User: How can a binder cover exposed aromatic and aliphatic side chains, mostly on loops, while satisfying the charges and backbone groups among them? That is the problem at this site on a glutathione peroxidase from Ecdysozoa.

The target: MVVCRVTQRFGALGAAFVALRLLSTTRVMACSANQGDPKTATSVYDFTVNDIKGQPVSMEKYRGHPLIIVNVASKCGYTAQHYKELNELYDEFGESKGLRILAFPCDQFAHQEPGTNEEIECSIRDRKVMFDLFEKVDVNGKTAHPLFEYLKNKQKGTLFDFIKWNFTKFIIDKEGQPAERHGPSTSPQEMKKNLEKFF

The starting 87-residue minibinder: DLEEQRRLKAELLRQINQGIREVQKKEKKAKEKGSKDKKKRKQFDEAFEFYRNFLNAVQNYKEDDGYMDFEKQLDMVREVKKELKKL

Backbone model:
């Protein structure tokens, strides 16, 4: 993980010492290791994600906090209700119970999260969202972020292994274990009693 | 181009509607057998929810929202169709 400093400095230039080429090869292998490995991870804390500004964030930051991890979209019929109610849960439990809410924009479901991360951040903050925002990711397929592969492995749907739509919510206990999975038709306020079990 | 986008959108809608009919047929067959399996009922509900959400999103899609990659959307519908075998 510490190797990121060296590999980032040399990966883009094209002009190279021999060490630059070796470091570029290490960077390709380390990119997968830097994000975490869903096959060997023991908790969500083993993963690294990028925040909405593109800065890497170790999930260790969230150790000891009950979490909601949710894939979001701005142009979905569930959007207004979900942001309102997630913000209400965060207002109620963020300080008092240590709740953290991690929102990951995702464009995979009918192109309902278009735009750059900057445009998405502006749109979400205009809704007075105060919880944590992350870089747009894929949640299904070969390009899925390893964190979401891990979540899907630990909390499967009834019929589908993959995430089926926008606003799929994962409840994570205070030990970093995915405890529950809720689809878009379960609103955040409807999920509240389930969430309270993990405070 | 525009004609290809219209053709792909029409094909996507066709596949979604076929998926809905397939789930309806499987649900009817399960009811005729007197199935009371709560897990199976949830599986039908998940499949219907997916197709309803997808159908609504594609029908309301406007070009002013930018480019939609209909081939990637078709790939997702095809993957769901494979999972319907579990029903």
């Amino acid at each position: 993980m510490v190797v990121c400093r060296v590999t980032q400095r040399f990966g883009a230039l094209g002009a190279a010492f021999v060490a630059l080429r070796l470091l570029s090869t290490t960077r390709v292998m380390a990119c997968s290791a830097n994000q975490g490995d869903p096959k060997t991870a023991t908790s969500v804390y083993d993963f690294t994600v990028n925040d909405i500004k593109g800065q890497p964030v170790s999930m260790e930051k969230y150790r000891g906090h009950p979490l909601i991890i949710v894939n979001v979209a701005s142009k979905c019929g569930y959007t207004a209700q979900h942001y309102k109610e997630l913000n209400e849960l965060y207002d109620e439990f963020g300080e008092s119970k240590g709740l953290r809410i991690l929102a990951f924009p995702c464009d995979q479901f009918a192109h309902q999260e278009p735009g750059t991360n900057e445009e998405i951040e502006c749109s979400i903050r205009d809704r007075k969202v105060m919880f944590d925002l992350f870089e747009k990711v894929d949640v299904n397929g070969k390009t899925a972020h390893p964190l979401f592969e891990y979540l899907k492995n630990k909390q499967k749907g009834t019929l589908f292994d993959f995430i089926k739509w926008n606003f799929t919510k994962f409840i994570i206990d205070k030990e970093g274990q995915p405890a529950e999975r809720h689809g878009p038709s379960t609103s955040p306020q409807e999920m509240k009693k389930n969430l309270e079990k993990f405070f | 181009d525009l004609e290809e986008q219209r053709r792909l959108k029409a094909e996507l809608l066709r596949q979604i509607n076929q998926g809905i009919r397939e789930v309806q047929k499987k649900e009817k067959k399960a009811k005729e057998k007197g199935s009371k399996d709560k897990k199976k009922r949830k599986q039908f509900d998940e499949a219907f929810e997916f197709y309803r959400n997808f159908l609504n999103a594609v029908q309301n899609y406007k070009e002013d929202d930018g480019y939609m990659d209909f081939e990637k959307q078709l790939d997702m519908v095809r993957e769901v169709k494979k999972e319907l075998k579990k029903l």

Model: Burying nonpolar surface is generally favorable, but polar groups that lose water need new partners. All structures and outcomes here are computational estimates, not measurements. Each trial makes replacements in the parent, the best binder so far, and is compared with it.

User: Would Asn53→Gln/Leu84→Met likely compromise the binder's hold?

Model: Yes, the predicted hold weakens. In helix 2, Gln53 still lies against target Tyr78 and Trp165 but loses asparagine's hydrogen bond to Tyr78. Met84 makes fuller contact with target Leu159. The lost bond may matter, though neither replacement is tested alone.

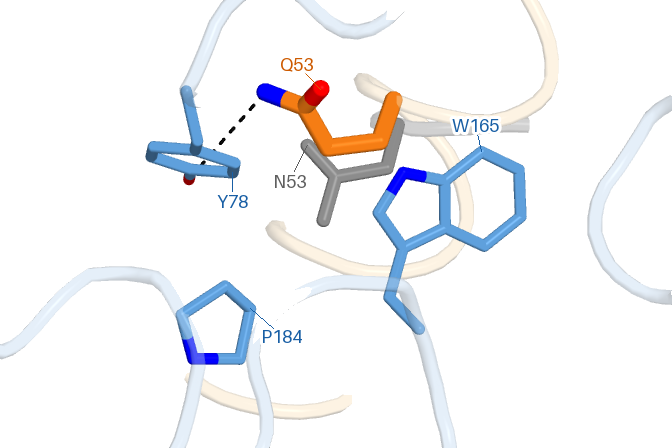
Asn53→Gln near target Tyr78, Trp165 and Pro184, with the old side chain gray, the new orange and target residues blue. Dashes in these pictures mark polar contacts in a single prediction; the text goes by what most predictions agree on, which may be fewer bonds.

User: Should Lys39→Phe/Gly66→His be considered a downgrade?

Model: Yes, a predicted downgrade. Phe39 settles against target Thr158, and His66 reaches target Lys75, His111 and Pro114. However, binder Asp65 loses its packing against Lys75 and its backbone hydrogen bond to His111, suggesting a disturbed binder loop.

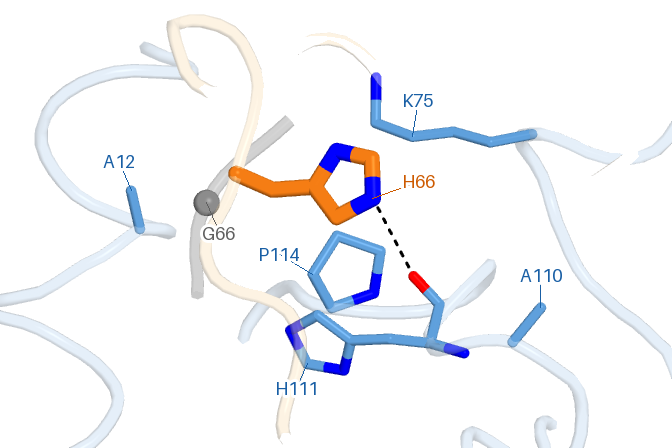
Gly66→His near target Lys75, His111 and Pro114, with the old binder laid onto the new pose.

User: Would Asp65→Glu/Val80→Lys mature affinity?

Model: No, predicted affinity erodes sharply. In the parent, Asp65 forms a salt bridge with target Lys75, and Val80 in helix 3 rests on target Phe160 and Phe162. The variant cannot be placed reliably, so blaming a longer acid or a charge among aromatic rings is conjecture.

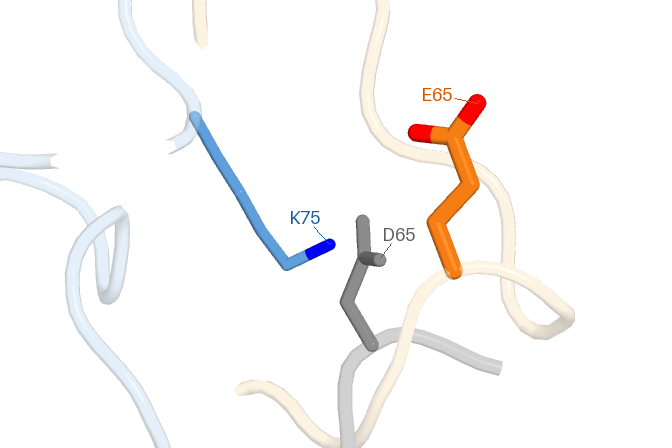
Asp65→Glu with target Lys75.

User: Would Glu49→His loosen the hold?

Model: Yes, it is expected to loosen. Glu49 in helix 2 touches target Pro184 and hydrogen-bonds to Ser185 beside it. Histidine makes no lasting contact, so losing that polar attachment probably explains the decline.

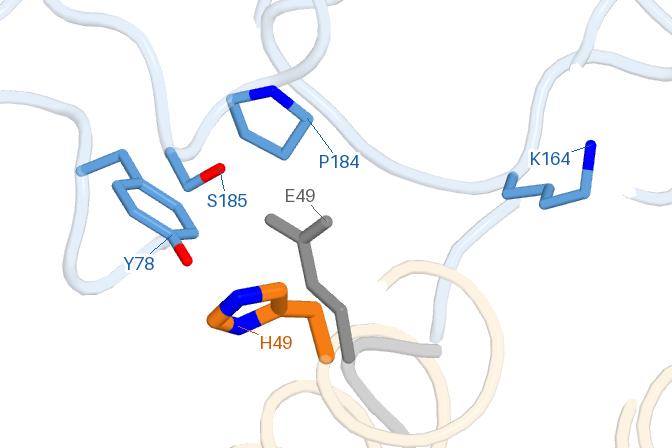
Glu49→His near target Pro184 and Ser185.

User: Is Ala47→Ser/Gly66→Asn a step down from the parent?

Model: Yes, as modelled. Ser47 in helix 2 only grazes target Leu159. Asn66 meets target Pro114, but binder Asp65 loses the same contacts as with His66. Glycine's backbone freedom may suit this loop, although neither trial isolates it.

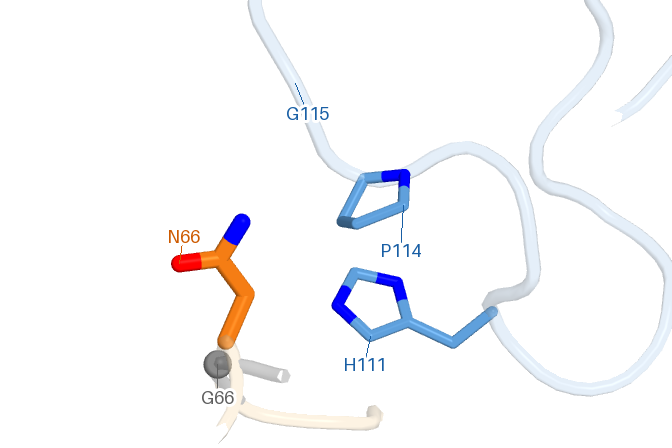
Gly66→Asn near target His111, Pro114 and Gly115.

User: Would Ala47→Asn/Lys82→Glu count as affinity-maturing?

Model: Yes, predicted affinity improves, and both replacements enter the parent. Asn47 only brushes target Lys164, and position 82 in helix 3 has no steady contact before or after. Nearby, binder Lys39 gains contact with target Leu159, while binder Gln43 reaches target Phe160 and moves its hydrogen bond from the backbone of target Thr158 to that of Leu159. This rearrangement may outweigh bonds lost by binder Glu46 and Glu49, but neither replacement can take sole credit.

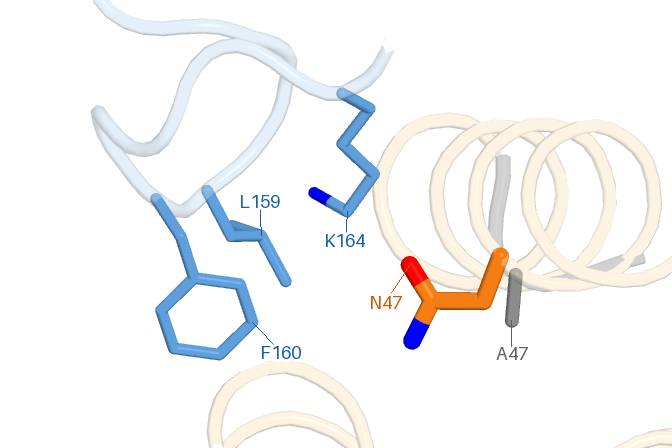
Ala47→Asn near target Leu159, Phe160 and Lys164.

User: Is Lys42→Met/Glu49→Ala likely to compromise the hold?

Model: Yes, the computed hold is weaker. Binder position 42 loses contact with target Thr158, and alanine cannot keep Glu49's hydrogen bond to target Ser185. That agrees with Glu49→His, though Met42 may contribute.

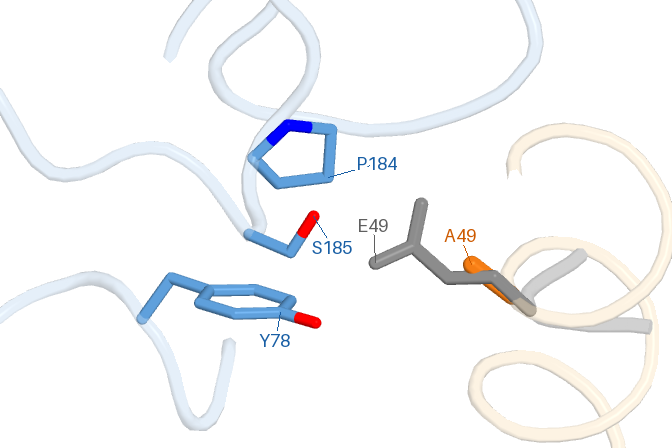
Glu49→Ala near target Tyr78, Pro184 and Ser185.

User: Should we regard Ala57→Ile/Tyr61→Phe as a downgrade?

Model: Yes, a large one in the predictions. Ala57 in helix 2 sits against target Trp165, whereas isoleucine meets target Ala110 and Gln112 instead. Phe61 loses tyrosine's faint contact with target His111. Binder Glu46, Glu49 and Asn53 all lose hydrogen bonding, suggesting that the added bulk displaces the helix.

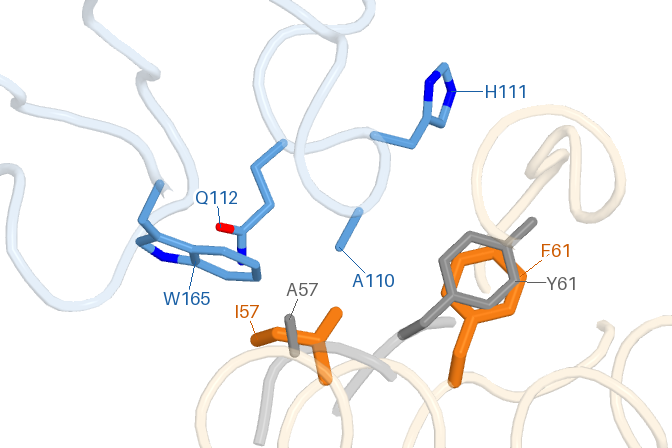
Ala57→Ile/Tyr61→Phe near target Ala110, His111, Gln112 and Trp165.

User: Does Asp65→Asn/Glu83→Ala mature affinity?

Model: No, computed affinity falls steeply. Asn65 keeps the backbone hydrogen bond to target His111 but loses the salt bridge to target Lys75. Ala83 touches target Leu159 and Phe160 but gives up the salt bridge to target Lys164. Lost charge pairing is a plausible cause, with each replacement's share unknown.

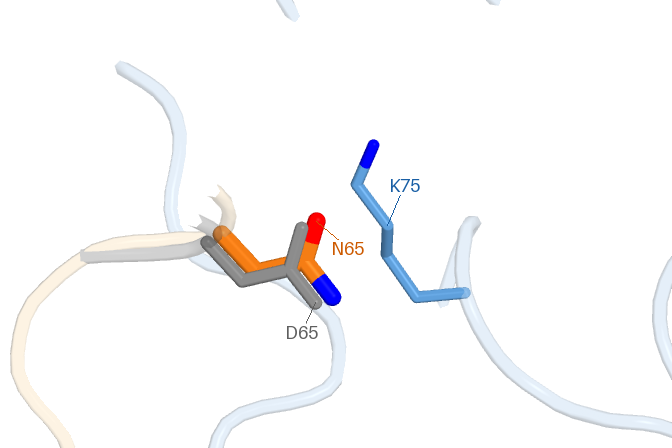
Asp65→Asn with target Lys75.

User: Would Lys72→Leu weaken the hold?

Model: Unlikely; the predicted hold stays about the same, and the parent is kept. Neither side chain at this helix 3 position steadily engages the target, which probably explains the indifference.

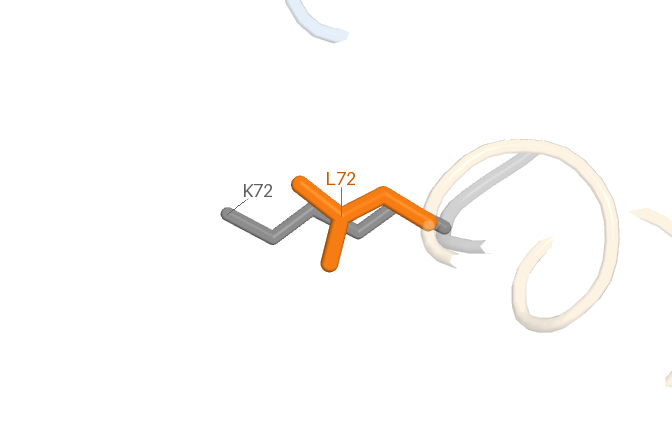
Lys72→Leu, with no target residue close enough to be drawn.

User: Would Asn47→Leu be a downgrade?

Model: Yes, a modelled downgrade. Leucine nestles against target Leu159 and Phe160, a seemingly good chemical match. Yet binder Lys39 and Gln43 lose the contacts they had gained with those residues, so leucine may be competing with its neighbors.

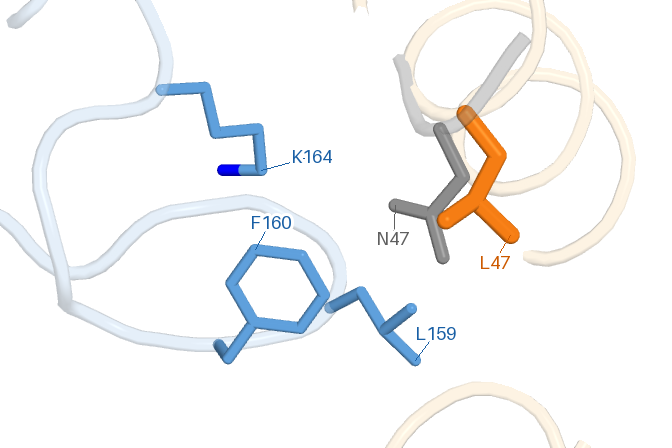
Asn47→Leu near target Leu159, Phe160 and Lys164.

User: Is Met76→Phe an affinity-maturing replacement?

Model: No, it erodes predicted affinity. Met76 in helix 3 lies against target Phe109 and Phe162. Phenylalanine keeps both and adds target Lys164, but binder Lys39 and Gln43 again lose contacts along target Leu159 and Phe160. A rigid ring may fit less easily than flexible methionine.

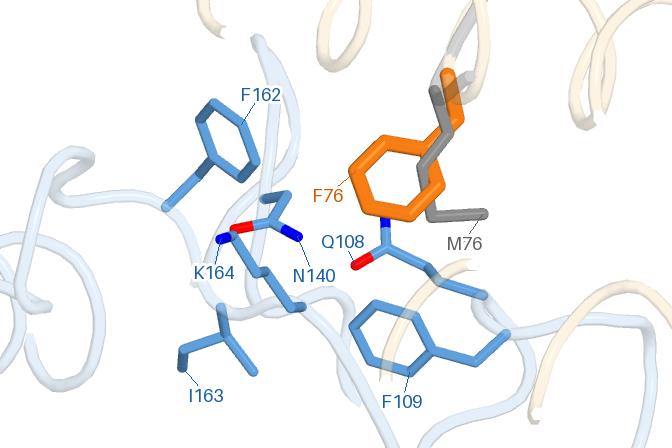
Met76→Phe near target Phe109, Phe162 and Lys164.

User: Would Gln73→Val compromise the hold?

Model: Yes, severely, according to the prediction. From helix 3, Gln73 hydrogen-bonds to the backbone of target Gln108 and Ala110. Short, nonpolar valine cannot, and binder Phe50 and Ala57 also come away from target Trp165. The glutamine appears to position the wider interface.

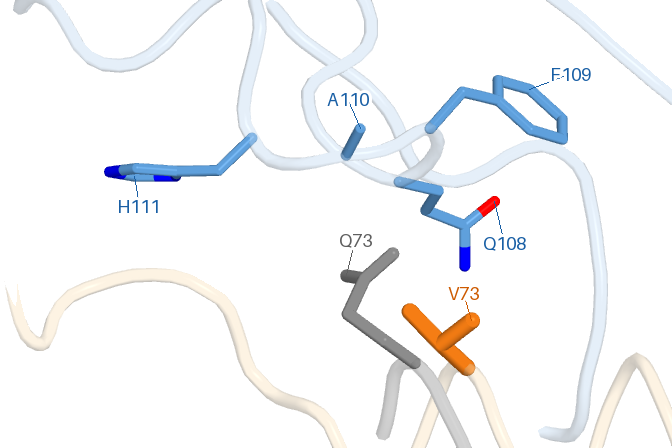
Gln73→Val near target Gln108, Phe109 and Ala110.

User: Should Glu79→Ile be considered a downgrade?

Model: No, a predicted upgrade, and it joins the parent. Both side chains touch target Phe162 from helix 3, so the contacts alone do not explain the gain. Plausibly, a hydrocarbon suits that ring better than a carboxylate, which is costly to shield from water.

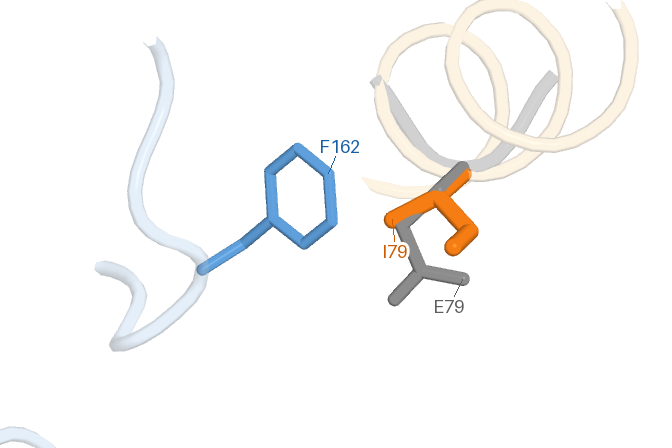
Glu79→Ile with target Phe162.

User: With Ile79 in place, would Met76→Phe mature affinity?

Model: No, modelled affinity drops greatly, so Met76 stays. The ring keeps methionine's partners and adds target Lys164 and Trp165, while binder Lys39 and Gln43 lose the same contacts as before. In both parents, extra bulk here seems to unsettle packing elsewhere.

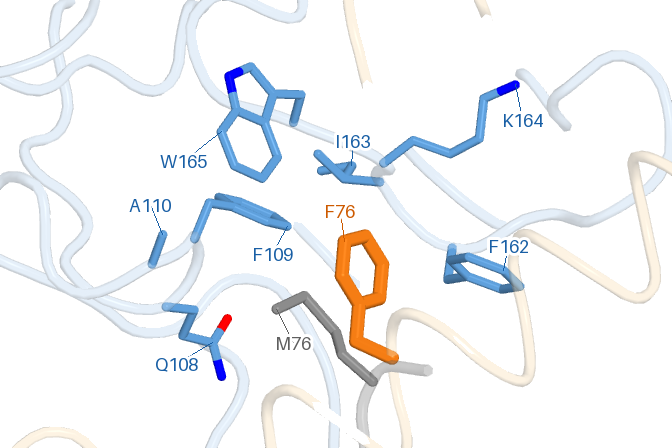
Met76→Phe near target Phe109, Phe162, Lys164 and Trp165.

User: Which design is best overall, and what does this target want?

Model: The best carries Ala47→Asn/Glu79→Ile/Lys82→Glu. It is predicted to bind better than the start, with a confidently modelled interface.

Its sequence: DLEEQRRLKAELLRQINQGIREVQKKEKKAKEKGSKDKKKRKQFDENFEFYRNFLNAVQNYKEDDGYMDFEKQLDMVRIVKEELKKL

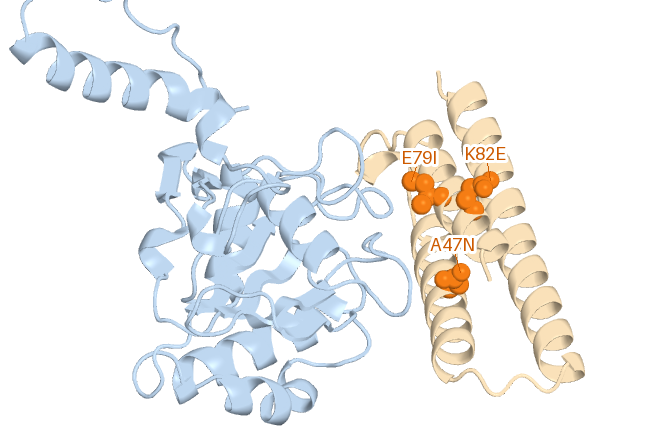
The final complex, with the target pale blue, the binder pale orange and side chains that differ from the start as orange spheres.

The predictions favor a closely fitted nonpolar center. Binder Phe50, Phe54 and a small Ala57 cover target Trp165, although those phenylalanines are never varied. Flexible Met76 and aliphatic Ile79 and Val80 on the binder gather around target Phe162.

Around that center, they favor polar groups with suitable reach. The clearest cases are binder Gln73 for the backbone of target Gln108 and Ala110, and binder Glu49 for target Ser185. Binder Asn47 is preferred to leucine, perhaps because it leaves target Leu159 and Phe160 to its neighbors. Paired replacements give more tentative support to binder Asn53 for target Tyr78, acids at binder positions 65 and 83 for target Lys75 and Lys164, and glycine at binder position 66.

They disfavor removing those polar partners, an aromatic ring at binder position 76, and possibly bulk at 57 or charge at 80. Added local contact can leave a design worse off when established contacts elsewhere give way.